Target, a betaproteobacterial bifunctional adenosylcobalamin biosynthesis protein: MHELILGGGKSGKSRCAELRAKDWLQVSGQRALLIATATPGDDEMRERIARHREQRALHVPDLQTLEVSDDLPAALREWCAPQRLVIVDCLTVWLTQRLMPMVGPRLDEPTWLQQQADLCDALRNAMGPVVLVSNEIGMGVAPLGSEVRRYLDALGTLHQLVATFCERVTLMVAGIEMKVKE

Starting nanobody: QVQLQESGGGLVQAGESLRLSCAASGGTSSILAMGWFRQAPGKEREFVASIIVINGRTYAMDFVKGRFTISRDNSKNTLYLQMNSLKPEDTAVYYCAALDLDNLGLPPEEQLYWGQGTQVTVSS

Computed backbone of the complex, before any changes:
């Protein structure tokens, strides 16, 4: 069973995912892994991941963390297993890395469609549950030109596509779960 | 929280150039894009140009295309607007703005962090 958790900044979306792992780990023999997506060479992002790891160790000590900056589908294929809950935090950073890489040209549409298909294939064939965290964008977007709009349209499309592989979709509002799909 | 501070405005004559700067500080790791807006007296604030932080791609409105260039210095966390061939119509307060990925769930008007603005005056 897969779940997509959406929310804004400080909505509690990452905490919600951590609570899923805490509940999952109540069963003897079950494991949990958080995949932290990251931008290569981004020191502020590394500090943020380290702070989150410290907080998680206090509240969910058996939740392991793996940093992934490029091939999220491969990480899902490697680490998903029947007794392992895998959390992806978050789709937004992964999309940024795929669609707008730091080095080289913007990803062309056929290549981006293939990378989306690769993620969907990894989710479809996953041998265990995946919880995906991402940013909610349903209120529209600020008018910062065509490149920003193109990015946010792609994120919305990715959310719709990923949601078709999730049995549950949750929107976090002020730390409260709202069931959008179950 | 992201803080933005503009500088570089001033009084110039038509045809001259100015370079605006915007220093960004305070939790910038989730910023997707930065940009410049301007507001002339009695008019609505209008978008001028933007840059995607991670890859450097830029966009500028047609009314400044070819004259204004947006850029960013990653090492200084500073956004620039190089304004060439200035016209009296470019007279405005120029604002730096930043789009934070964490604010995407908010109404569009609340998604941007704003600087305090810097005055550009172009005399004929």
């Amino acid at each position: 069973m897969h779940e997509l958790i959406l929310g804004g900044g400080k909505s509690g979306k990452s905490r919600c995912a951590e609570l899923r792992a805490k509940d999952w780990l109540q069963v003897s023999g079950q494991r949990a892994l958080l995949i932290a997506t990251a931008t290569p060479g981004d020191d502020e992002m590394r500090e943020r991941i380290a702070r989150h790891r410290e907080q998680r160790a206090l509240h969910v000590p058996d939740l392991q963390t793996l940093e992934v900056s490029d091939d999220l589908p491969a990480a899902l294929r490697e680490w998903c297993a029947p007794q392992r809950l895998v959390i992806v935090d978050c789709l937004t950073v992964w999309l940024t890395q795929r669609l707008m890489p730091m080095v080289g040209p913007r990803l062309d549409e056929p290549t981006w469609l293939q990378q989306q298909a690769d993620l969907c294939d990894a989710l479809r064939n996953a041998m265990g549950p995946v919880v995906l965290v991402s940013n909610e964008i349903g209120m529209g977007v600020a008018p910062l030109g065509s490149e920003v709009r193109r990015y946010l349209d792609a994120l919305g499309t990715l959310h719709q596509l990923v949601a078709t592989f999730c049995e549950r979709v949750t929107l976090m509002v002020a730390g409260i779960e709202m069931k959008v799909k179950e | 929280q992201v803080q933005l501070q503009e500088s570089g405005g001033g009084l110039v004559q038509a045809g001259e150039s100015l370079r605006l700067s915007c220093a960004a500080s305070g939790g910038t790791s989730s910023i997707l894009a930065m940009g410049w807006f301007r507001q002339a007296p009695g008019k609505e604030r209008e978008f001028v140009a933007s840059i995607i932080v991670i890859n450097g791609r830029t966009y500028a409105m047609d009314f400044v295309k070819g004259r204004f260039t947006i850029s960013r210095d990653n090492s200084k966390n500073t956004l620039y607007l190089q304004m060439n061939s200035l016209k009296p119509e470019d007279t405005a307060v120029y604002y730096c703005a930043a789009l934070d990925l964490d604010n995407l769930g908010l109404p569009p008007e609340e998604q941007l962090y704003w600087g305090q603005g810097t005055q550009v005056t172009v005399s004929s």

Numbering runs sequentially along each chain, with no antibody scheme. The binder's CDR3 lies along the target's 136–145 loop, CDR2 covers target M100 and the helix around E147, and CDR1 reaches target E44 and Y151. Framework residues F37 and F47 rest against target L144. All structures, and all verdicts on binding, come from computation rather than measurement.

## Variant 1

L32F+L99I+L104Y gives a large loss in predicted affinity. In the parent, these leucines touch target Y151, L144 and I137/L152, respectively. The variant has no reliable pose, so its contacts cannot be read. Two aromatic rings and a beta-branched side chain may fit these surfaces poorly, but no single culprit emerges.

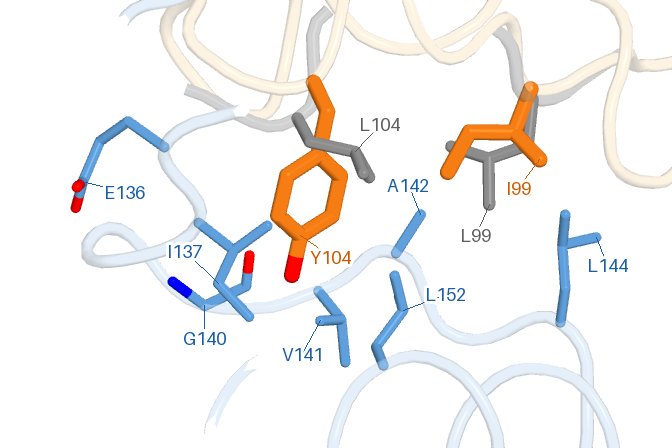
L104Y and L99I overlaid on the parent's pose near target I137, L144 and L152, with old side chains gray, new ones orange and target residues blue. Dashes in these pictures mark polar contacts in a single prediction; the discussion ignores those that don't recur across predictions.

## Variant 2

One would expect T28D+S50R+I54V to bind about as tightly as the parent. R50 keeps the hydrogen bond to the target's L144 backbone and adds a salt bridge to E147, while D28 trades a hydrogen bond with target E44 for contact with R48. V54 still covers target T96 and M100. Gains and losses may cancel, and the parent stays.

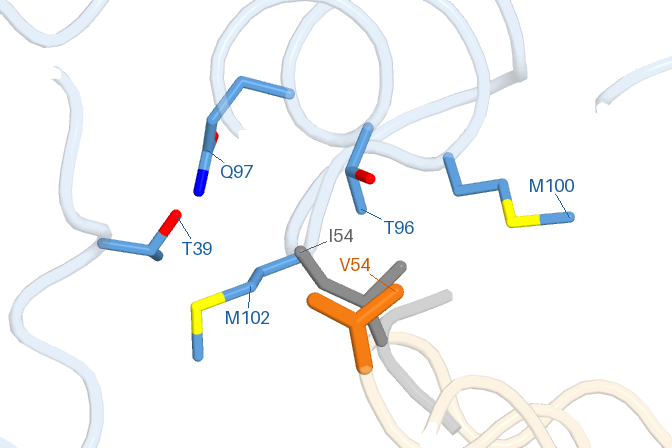
I54V beside target T96, Q97 and M100.

## Variant 3

With G105S+E110S, predicted affinity rises. S105 retains glycine's backbone hydrogen bond with target E136 and adds packing against it, while neighboring L104 gains a backbone bond to target G138. Position 110 has no steady contact before or after. A better-seated CDR3 is a plausible cause, though removing a charge could also matter. Both mutations carry forward.

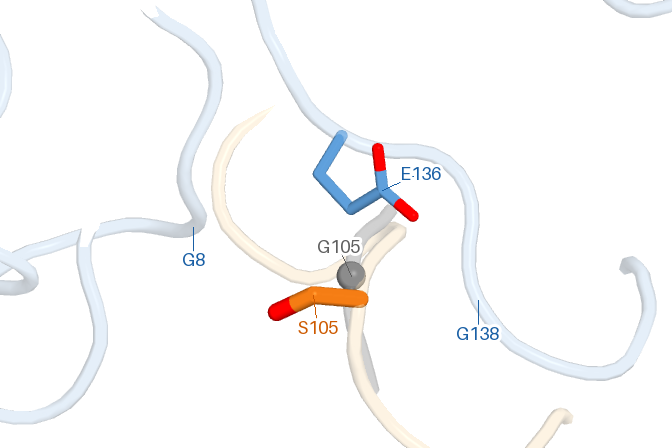
G105S beside target G8, E136 and G138.

## Variant 4

S105N alone brings a gain in predicted affinity and becomes the parent. Asparagine makes the same backbone bond and packing with target E136 as serine, so the contacts do not explain the improvement.

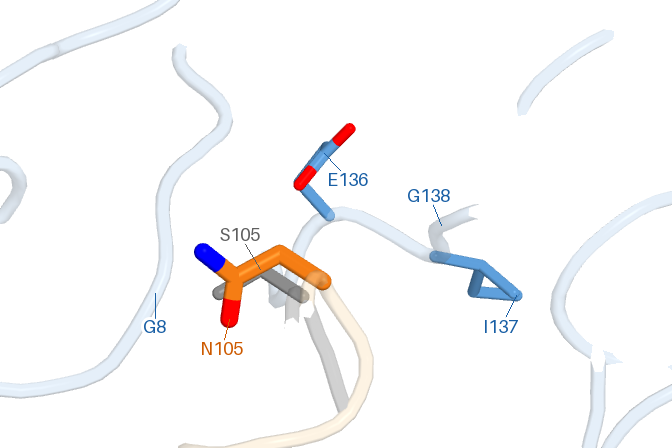
S105N near target E136, I137 and G138.

## Variant 5

I54R+N105S+P107S is expected to bind more tightly than the parent. I54 touched target T39, T96 and M102. R54 instead lies against Q97, M100 and M102 and hydrogen-bonds to the M100 backbone. Arginine plausibly suits this patch because its long stem can cover methionines while its tip donates hydrogen bonds. Position 105 keeps its contacts and 107 still has no steady partner, making R54 the likely, though unisolated, contributor. All three carry forward.

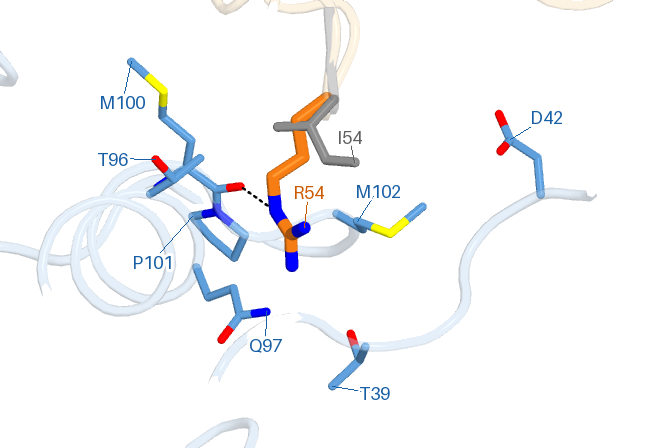
I54R among target T96, Q97, M100 and M102.

## Variant 6

With L32Q+S105G+L112I, predicted affinity falls sharply, and no dependable pose is found. In the parent, L32 contacts target M100 and Y151, S105 contacts E136, and L112 contacts A142 and L144. A polar amide on a greasy patch, a deleted side chain and altered branching could each hurt.

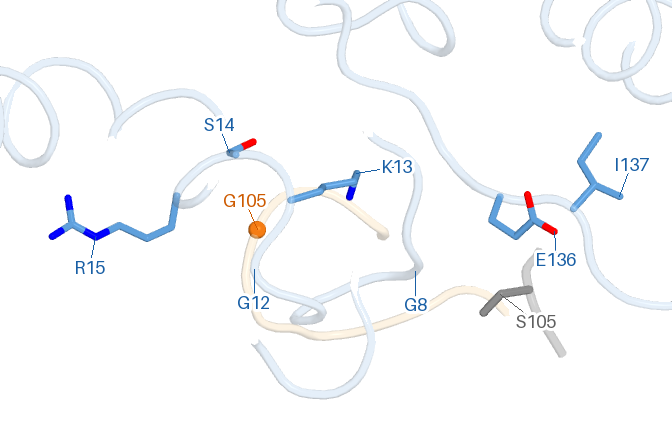
S105G overlaid on the parent's pose near target G8, E136 and I137.

## Variant 7

S29F+S107A+P108G produces a steep drop in predicted affinity. F29 meets target E44 and R48 where serine touched M45, and binder T28 loses its backbone bond to E44. G108 gives up proline's packing on target G140 and V141, while 107 remains without steady contact. The ring may be too bulky for this charged helix, although the CDR3 changes could share the blame.

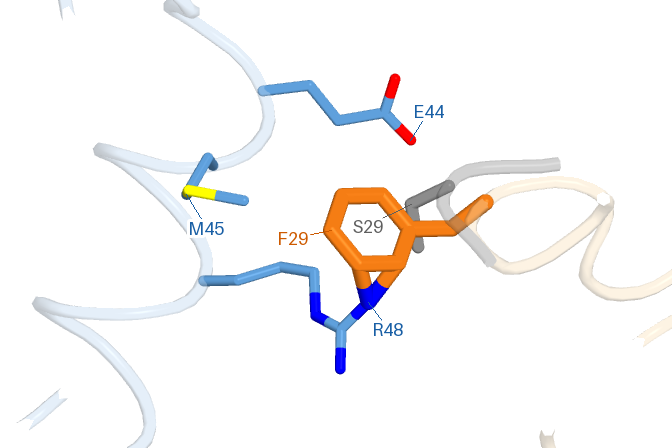
S29F against target E44, M45 and R48.

## Variant 8

L32V+L101T+S105T should bind far more weakly than the parent, by prediction. V32 loses target M100 and only grazes Y151. T101 keeps leucine's contacts and adds target I137, but T105 loses the backbone bond to E136. Valine's shorter reach and threonine's branching at 105 are the likelier problems.

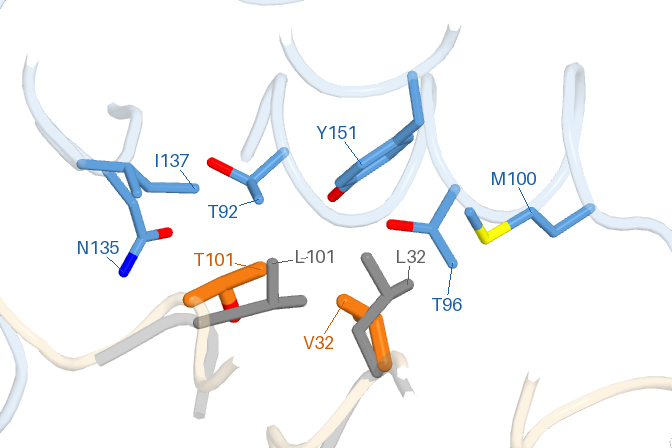
L101T and L32V near target T92, M100, N135 and Y151.

## Variant 9

With S50T+L104Y+P108K, modelled affinity falls. T50 still touches target L144 but loses the hydrogen bond to its backbone. Y104 leaves target I137 and L152 for E136 and G138, giving up the backbone bond to G138, and K108 finds no steady partner. Each position sheds an interaction, so the cost may be shared.

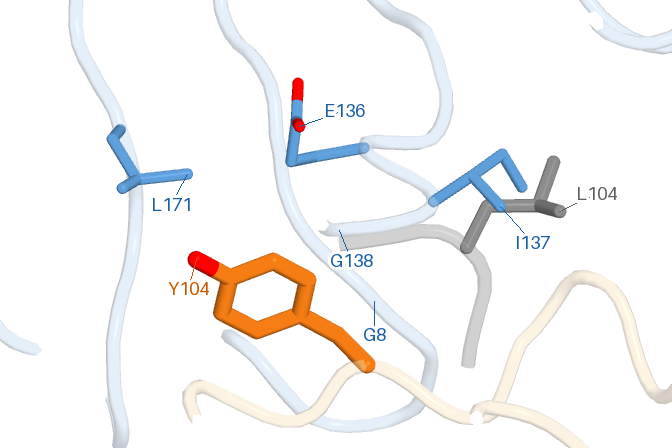
L104Y near target E136, I137 and G138, with the parent overlaid on the new pose.

## Variant 10

I52L+L106V+S107G causes a large loss of predicted affinity. The pose shifts, L52 comes away from target M100 and E147, and binder R54 loses Q97 and M100. Positions 106 and 107 have little contact in either design. The lost CDR2 grip probably matters, but any of the mutations might trigger the shift.

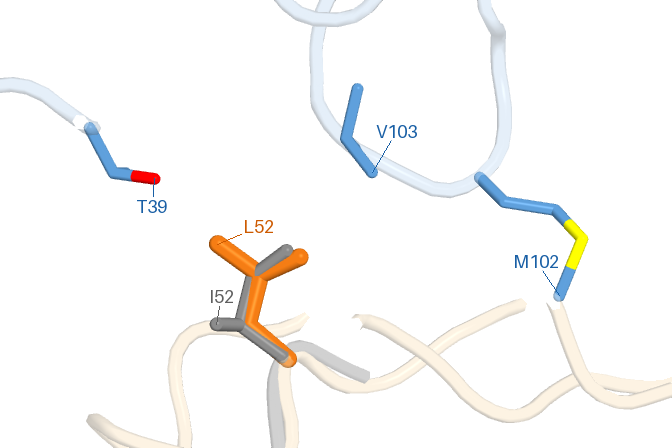
I52L near target T39, M102 and V103, with the parent overlaid on the new pose.

## Variant 11

One would expect I52L+L101M+L104P to bind more weakly than the parent. Here L52 keeps target M100 and E147, so leucine can make those contacts. M101 swaps target Y151 for V93. P104 loses target I137, L152 and the G138 backbone bond, and binder D102 lets go of target G9. Proline, with its constrained backbone and missing amide hydrogen, may disrupt this stretch of CDR3.

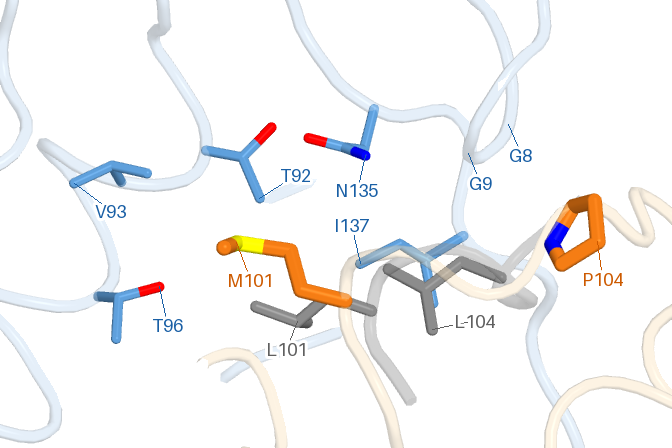
L101M and L104P near target G9, T92, V93 and I137.

## Variant 12

With R54S alone, predicted affinity drops steeply. Serine loses the packing on target Q97, M100 and M102 and the backbone hydrogen bond, merely brushing D42. The pose moves, and binder I52, L101 and L112 each lose a contact. Since isoleucine and valine also packed in this area, the position seems to need a side chain with some hydrocarbon surface.

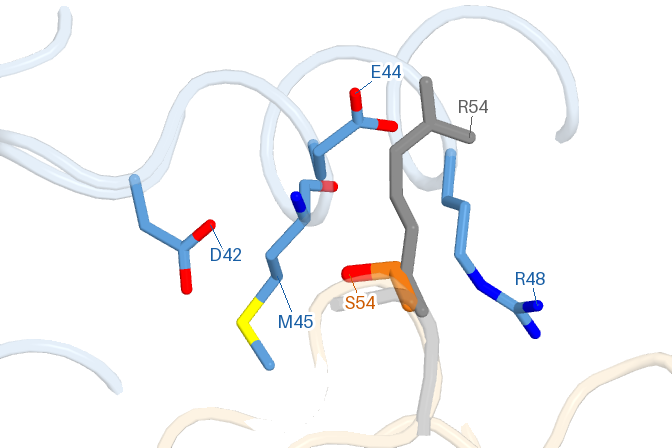
R54S near target D42, E44 and M45, with the parent overlaid on the new pose.

## Variant 13

N55H+R57K+L101Y gives a large predicted loss. H55 keeps target M100 and adds a hydrogen bond to E147, while 57 is marginal as either residue. Y101 retains target T92 and N135 but loses Y151. The pose shifts and binder L32 leaves target M100, perhaps because tyrosine is too large at 101.

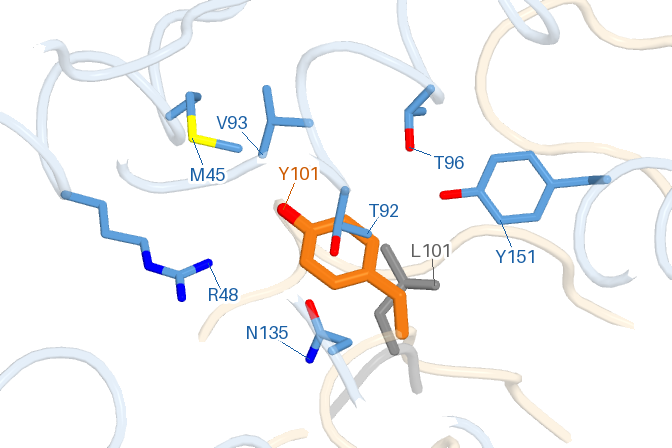
L101Y among target T92, N135 and Y151.

## Variant 14

Y59S+L106A+P108G is expected to bind more tightly than the parent. S59 replaces tyrosine's packing on target G145 with a hydrogen bond to S146. G108 exchanges packing on target G140 and V141 for a backbone bond with M139, which binder S107 now engages too. A106 remains peripheral.

A more flexible CDR3 may settle closer to the target loop. P108G also appeared in variant 7, where S107 was replaced, so its value may depend on its neighbors. All three carry forward.

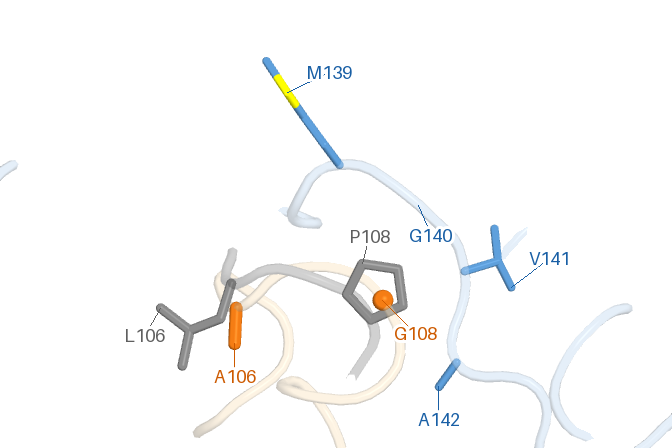
P108G and L106A along target M139, G140, V141 and A142.

## Variant 15

With S105G+E109K, predicted affinity falls. G105 loses its backbone bond and packing with target E136, K109 loses glutamate's contact with P143, and binder S107 releases M139. Either mutation could be loosening CDR3, and the parent stays.

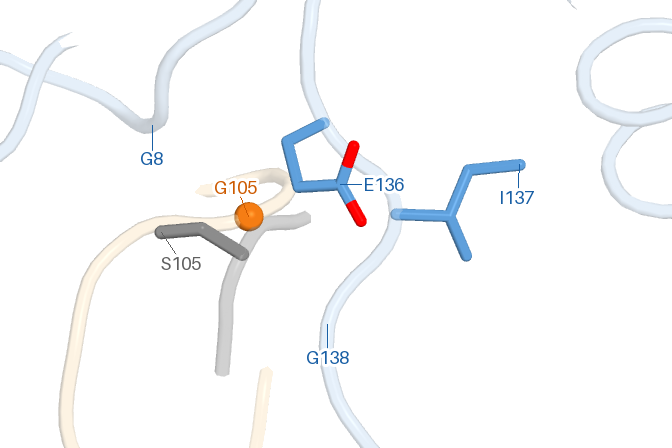
S105G near target G8, E136 and G138.

## What the target wants

Variant 14 is the best design overall, with a confidently modelled interface and much better predicted binding than the start. It carries I54R+Y59S+G105S+L106A+P107S+P108G+E110S.

Final sequence: QVQLQESGGGLVQAGESLRLSCAASGGTSSILAMGWFRQAPGKEREFVASIIVRNGRTSAMDFVKGRFTISRDNSKNTLYLQMNSLKPEDTAVYYCAALDLDNLSASGESQLYWGQGTQVTVSS

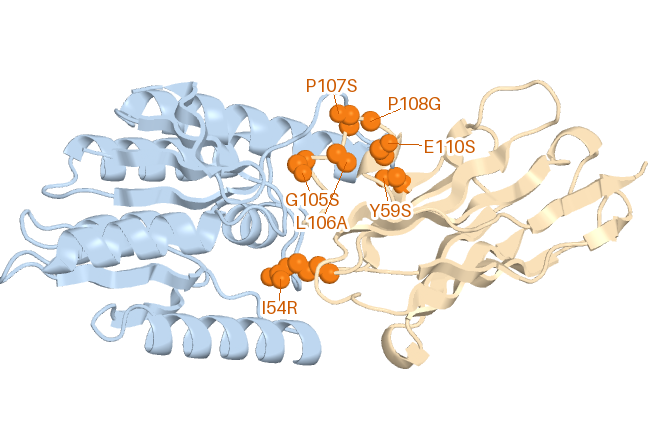
The final complex, with the target pale blue, the binder pale orange and side chains that differ from the start as orange spheres.

The predictions favor a CDR3 that pairs with the target's backbone: binder L101 with N135, D102 with G9, L104 with G138, S105 with E136, and S107 and G108 with M139. Position 105 does well with serine, and better with asparagine in the one direct comparison.

They also favor hydrophobic cover, with binder L32 and L101 on target Y151, L104 on L152, I52 on M100, and F37, F47 and L112 around L144. Binder position 54 suits arginine, which both packs and hydrogen-bonds at target M100. Binder S50 and S59 supply hydrogen bonds to target L144 and S146.

The clearest thing to avoid is serine at 54. Replacing the leucines at 32, 101 or 104, putting phenylalanine at 29, or changing 105 to threonine or back to glycine also accompanies weaker predicted binding, though only in combination with other mutations.